# Editing a nanobody against a 4'-phosphopantetheinyl transferase superfamily protein

The target was a 4'-phosphopantetheinyl transferase superfamily protein from Bacteroidota.

Target sequence: MVYNGIRKPFLECQTYNISISHSHDLTSVLLSSKHKVGIDLEYMSHQIHRVAHKFINEKEYITSDAGLQRLHLYIHWCAKEALYKICDKQDINFKQNLTILPFEVASEGTITGYVDNRFGHDEFLLHYSTYDGYVIVWCKK

Starting nanobody, numbered sequentially along the chain: QVQLVESGGGLVQPGRSLRLSCAASGYTLSKYYVAWYRQAPGKQRELVASISKSGSTNYADSVKGRFTISRDNGKNTVYLQMNSLKPEDTAVYYCNVVKFDYWGQGTQVTVSS

All structures and binding changes described here were predicted by computer, and none was measured in the lab.

## Trial 1: phenylalanine 100 to tryptophan

The binder's Phe100, in CDR3, hydrogen-bonded through its backbone to the target's Lys59. With tryptophan there, predicted binding was reduced. The variant had no reliable docked position, but since the original bond needed no particular side chain, the larger ring may have been a poor fit for the loop.

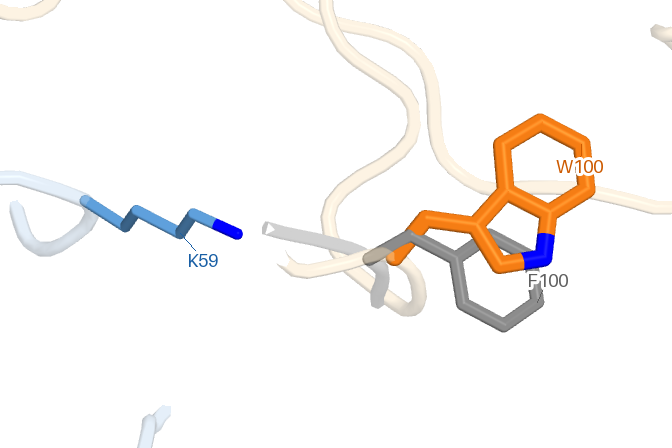
Phenylalanine 100 to tryptophan near the target's Lys59, with the old side chain gray, the new one orange and target residues blue. Only one of the repeated predictions is pictured each time, with dashes for its possible hydrogen bonds; a bond that most other predictions lack is treated as absent in the text.

## Trial 2: lysine 99 to alanine

Next door in CDR3, Lys99 rested against the target's Tyr114 and His121. The alanine variant was predicted to bind more weakly, and its placement was uncertain. A methyl group probably could not reach these strand residues as lysine's long chain had.

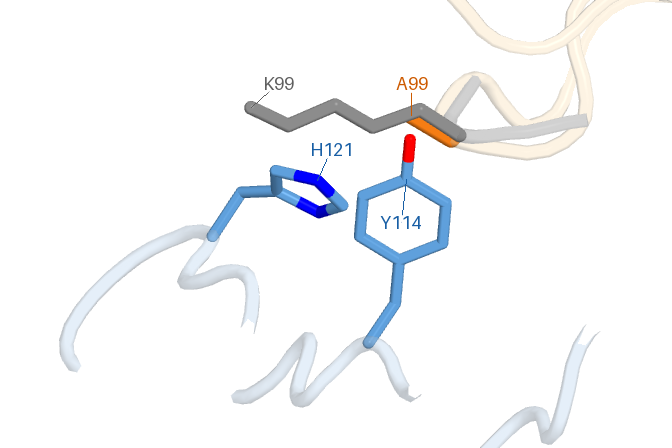
Lysine 99 to alanine, with the target's Tyr114 and His121.

## Trial 3: phenylalanine 100 to leucine

This edit returned to Phe100, whose backbone bonded to the target's Lys59. Leucine was expected to hurt binding, and no dependable complex emerged. It kept the hydrophobic character but lacked the flat ring, suggesting that shape mattered here.

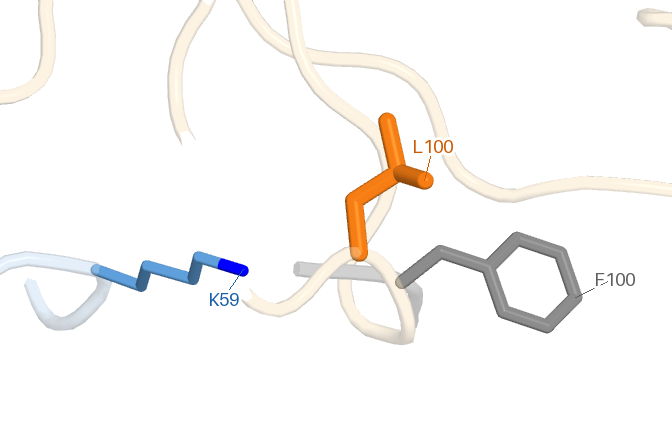
Phenylalanine 100 to leucine, with the target's Lys59.

## Trial 4: tyrosine 33 to aspartate

In CDR1, Tyr33 lay against the target's Leu101 and Pro102 and hydrogen-bonded to the proline's backbone. Aspartate sharply reduced predicted binding. The model could not place the variant with confidence; a short, charged side chain was likely a poor substitute for a broad ring on this nonpolar patch.

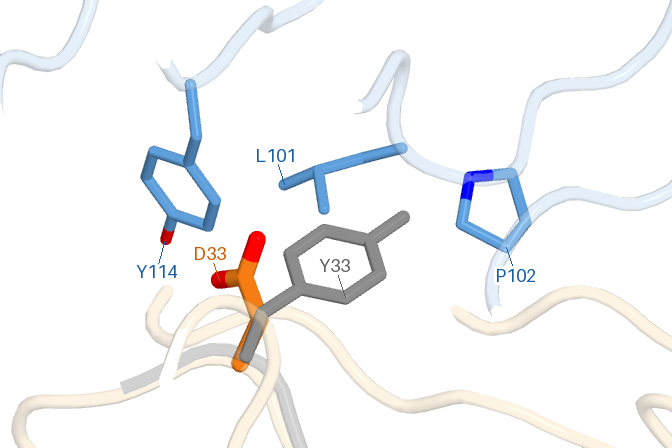
Tyrosine 33 to aspartate, overlaid on the incumbent's pose, with the target's Leu101, Pro102 and Tyr114.

## Trial 5: asparagine 58 to glycine

Asn58, in CDR2, touched the target's Pro102 and Phe103. The glycine variant was predicted to bind much more weakly and had no trustworthy pose. Removing the side chain presumably took away packing against this target loop, and may also have loosened the binder's backbone.

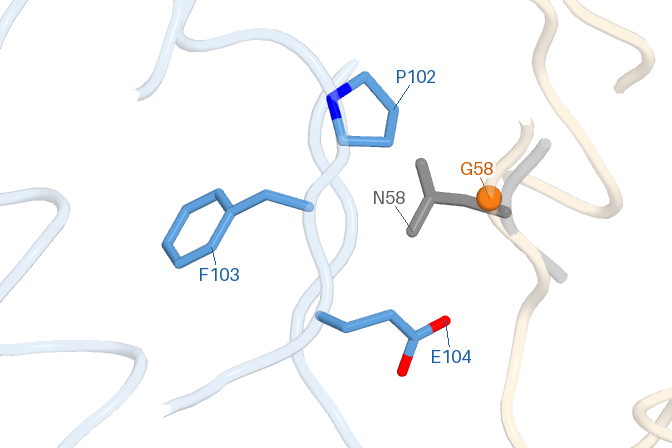
Asparagine 58 to glycine, with the target's Pro102, Phe103 and Glu104.

## Trial 6: lysine 99 to arginine

Here arginine replaced the Lys99 that leaned on the target's Tyr114 and His121. Predicted binding was improved, and this variant became the incumbent.

Arg99 kept the contact with His121 but not with Tyr114, which the binder's Val98 now touched. Arginine preserved lysine's reach and charge, both missing in alanine, and its flat guanidinium group may have suited the histidine ring better.

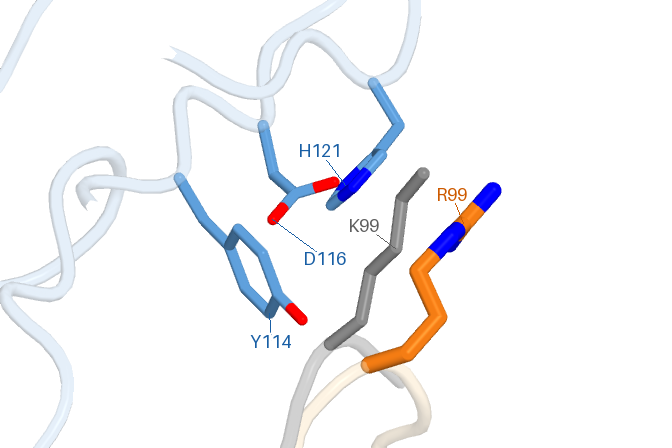
Lysine 99 to arginine, with the target's Tyr114, Asp116 and His121.

## Trial 7: valine 98 to leucine

The incumbent's Val98, in CDR3, nestled among the target's Lys59, Leu101 and Tyr114, with its backbone hydrogen-bonded to Lys59. Leucine was expected to hurt binding badly. No convincing pose was found, but the site may have had too little room for even a modestly longer side chain.

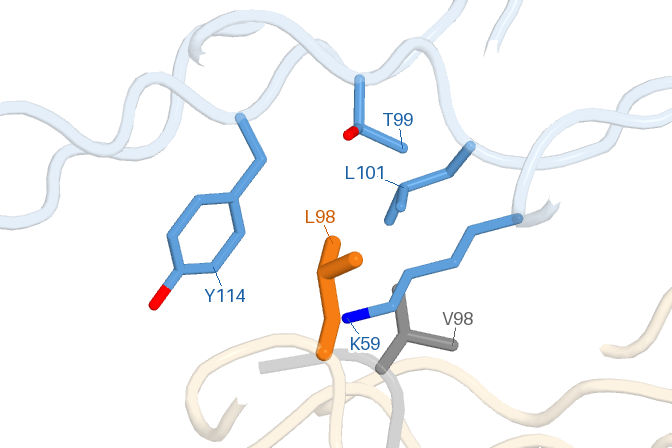
Valine 98 to leucine, with the target's Lys59, Thr99, Leu101 and Tyr114.

## Trial 8: lysine 53 to leucine

Lys53, in CDR2, formed a salt bridge with Glu123 on a target strand. With leucine, predicted binding was greatly reduced and the docking became uncertain. An uncharged side chain could not pair with the glutamate, which probably explained the loss.

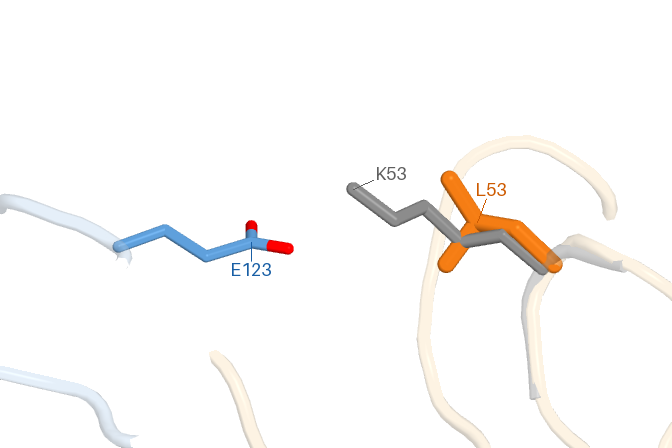
Lysine 53 to leucine, overlaid on the incumbent's pose, with the target's Glu123.

## Trial 9: serine 52 to phenylalanine

The neighboring CDR2 residue, Ser52, made no consistent contact with the target. The phenylalanine variant was predicted to bind far more weakly. With no reliable complex to inspect, one possibility was that the bulky ring crowded the interface or displaced Lys53.

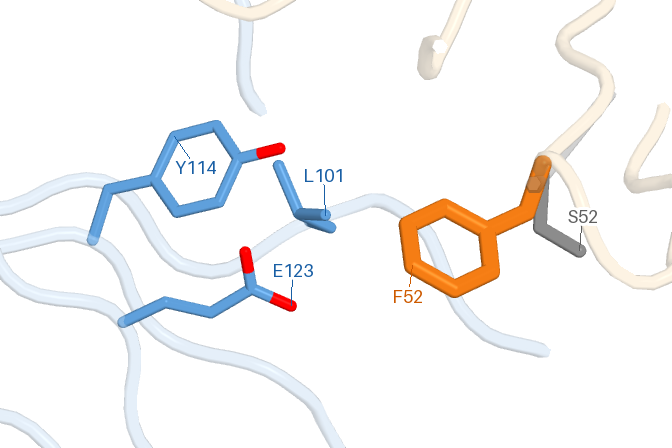
Serine 52 to phenylalanine, overlaid on the incumbent's pose, with the target's Leu101, Tyr114 and Glu123.

## Trial 10: valine 97 to glutamate

Val97, in CDR3, only grazed the target's Lys59. Glutamate was expected to hurt binding severely, and the variant could not be docked with confidence. So marginal a contact hardly explained this; valine may instead have supported the loop from within the binder.

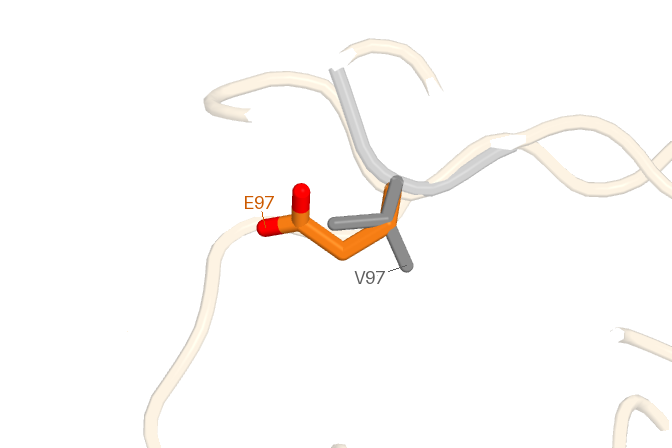
Valine 97 to glutamate, overlaid on the incumbent's pose, with no target residue close enough to draw.

## Trial 11: tyrosine 33 to methionine

Methionine took the place of Tyr33, which covered the target's Leu101 and Pro102 and bonded to the latter's backbone. Predicted binding was heavily reduced, leaving no dependable pose. Together with the aspartate result, this suggested that the patch needed tyrosine's ring, its hydroxyl or both, and that hydrophobicity alone was insufficient.

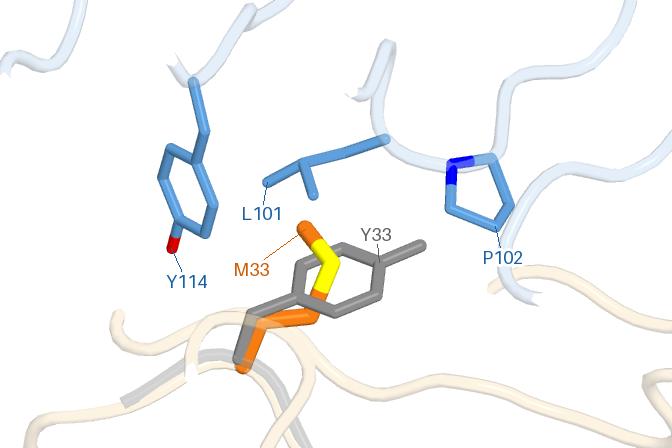
Tyrosine 33 to methionine, overlaid on the incumbent's pose, with the target's Leu101, Pro102 and Tyr114.

## Trial 12: serine 50 to glycine

Ser50, in CDR2, brushed the target's Pro102. The glycine variant was predicted to bind much more tightly and became the incumbent, carrying Arg99 forward.

Gly50 had no persistent target contact, and the binder's Asn58 stopped touching the target's Phe103, so the contacts did not explain the gain. Removing a polar side chain beside Pro102 may have let the surfaces settle together more comfortably.

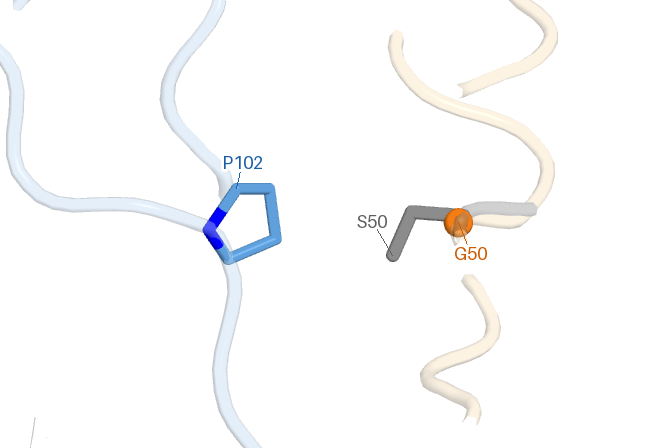
Serine 50 to glycine, with the target's Pro102.

## Trial 13: valine 97 to alanine

In the new incumbent, Val97 still made only glancing contact with the target's Lys59. Alanine reduced predicted binding by a wide margin.

Ala97 had no lasting contact with the target. The binder's Asn96 lost its hydrogen bond to Lys59, while the binder's Asp101 gained a salt bridge to that lysine. As with glutamate, losing valine's branched, nonpolar side chain may have unsettled CDR3.

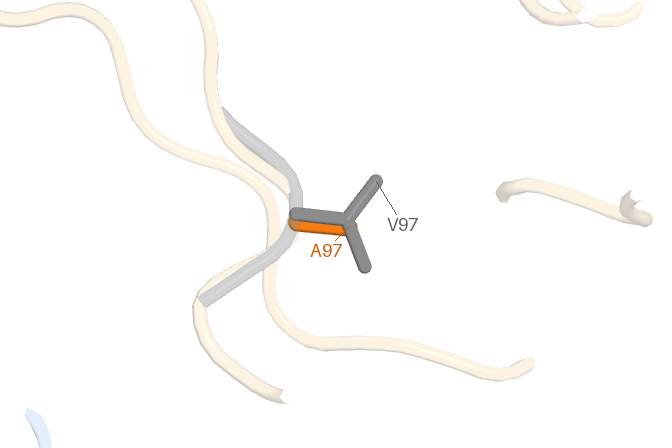
Valine 97 to alanine, with no target residue close enough to draw.

## Trial 14: valine 98 to tyrosine

Val98 sat against the target's Lys59, Leu101 and Tyr114 and bonded to Lys59 through its own backbone. The tyrosine variant was predicted to bind far more weakly.

Tyr98 extended the packing to the target's Thr99 and Pro102 and bonded to the backbone of Lys59, and the binder's Asp101 paired with that lysine. However, the original hydrogen bonds to Lys59 from the binder's Asn96 and the backbones of residues 98 and 100 disappeared. The ring probably pushed CDR3 out of position.

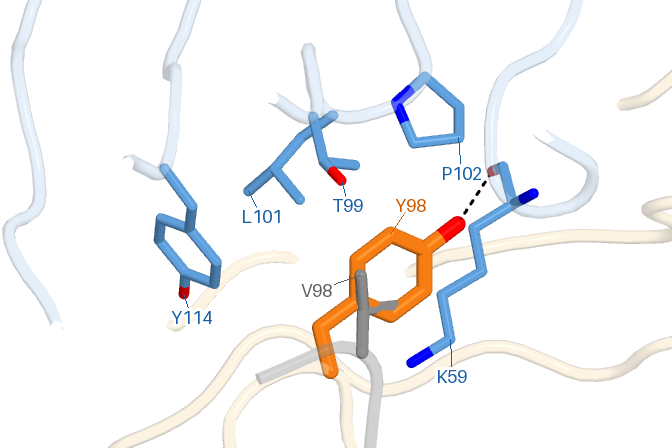
Valine 98 to tyrosine, with the target's Lys59, Thr99, Leu101, Pro102 and Tyr114.

## Trial 15: valine 98 to phenylalanine

This edit put a ring without a hydroxyl where Val98 met the target's Lys59, Leu101 and Tyr114. It was expected to hurt binding considerably.

Phe98 touched the same target residues as Tyr98 had, and the binder's Asp101 again paired with Lys59. The Asn96 bond survived, but the backbone bonds from binder residues 98 and 100 did not. Leucine, tyrosine and phenylalanine together pointed to excess bulk as the likely problem.

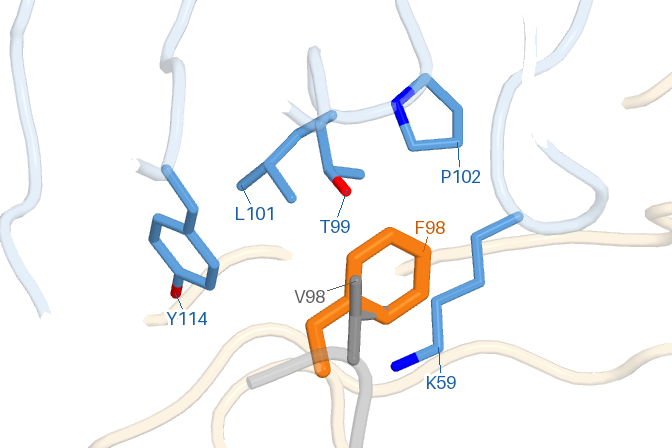
Valine 98 to phenylalanine, with the target's Lys59, Thr99, Leu101, Pro102 and Tyr114.

## Trial 16: phenylalanine 100 to tyrosine

Tyrosine added a hydroxyl to Phe100, whose backbone held the target's Lys59. Predicted binding was strongly reduced.

Tyr100 kept that bond, and the binder's Arg99 gained a hydrogen bond to the backbone of the target's His121, but the binder's Val98 lost touch with the target's Tyr114. These shifts did not clearly account for so large a drop. Given the tryptophan and leucine results, the loop may have depended on phenylalanine's particular shape.

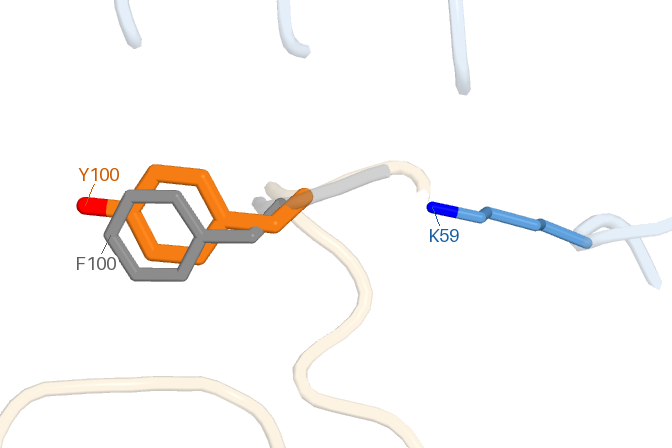
Phenylalanine 100 to tyrosine, with the target's Lys59.

## The best design

The best design came from trial 12 and combined lysine 99 to arginine with serine 50 to glycine. It was predicted to bind much more tightly than the starting nanobody, with a confidently modelled interface.

Final sequence: QVQLVESGGGLVQPGRSLRLSCAASGYTLSKYYVAWYRQAPGKQRELVAGISKSGSTNYADSVKGRFTISRDNGKNTVYLQMNSLKPEDTAVYYCNVVRFDYWGQGTQVTVSS

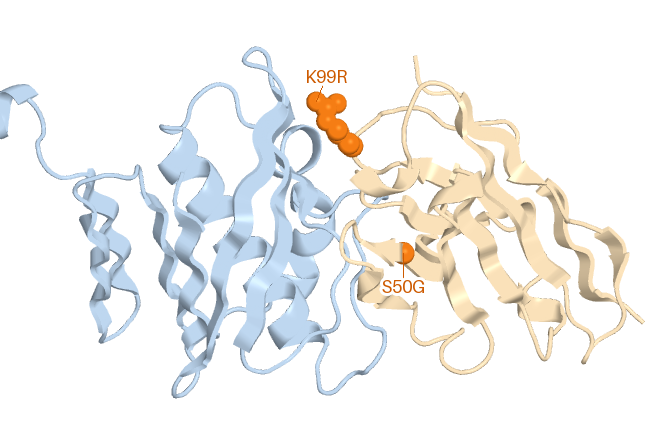
The final complex, with the target pale blue, the binder pale orange and the side chains that differ from the start as orange spheres.

## What this target wants from a binder

The predictions favored a CDR3 fitted closely around the target's Lys59, with hydrogen bonds from Asn96 and the backbones of Val98 and Phe100. Compact valines at binder positions 97 and 98, and phenylalanine at 100, beat every replacement tried. At 99, a long, basic side chain against the target's His121 was preferred, with arginine best.

Against the target's Leu101 and Pro102, the predictions favored tyrosine at binder position 33. They also favored asparagine at 58 and glycine at 50 near that proline, small serine at 52, and a positive charge at 53 for the target's Glu123.

Framework residues completed the modelled interface, though none was tested. The binder's Tyr37 and Trp103 flanked the target's Lys59, and its Leu47 and Ala60 met the target's Tyr61. The binder's Asp61 hydrogen-bonded to the target's Tyr61, Thr63 and Ser64, while its Lys64 paired with the target's Glu104.

The predictions argued against adding bulk at binder positions 52 and 98, trimming 58 or 99, neutralizing 53 or giving up the ring at 33. New contacts were a poor trade when they came at the expense of the original hydrogen bonds to the target's Lys59.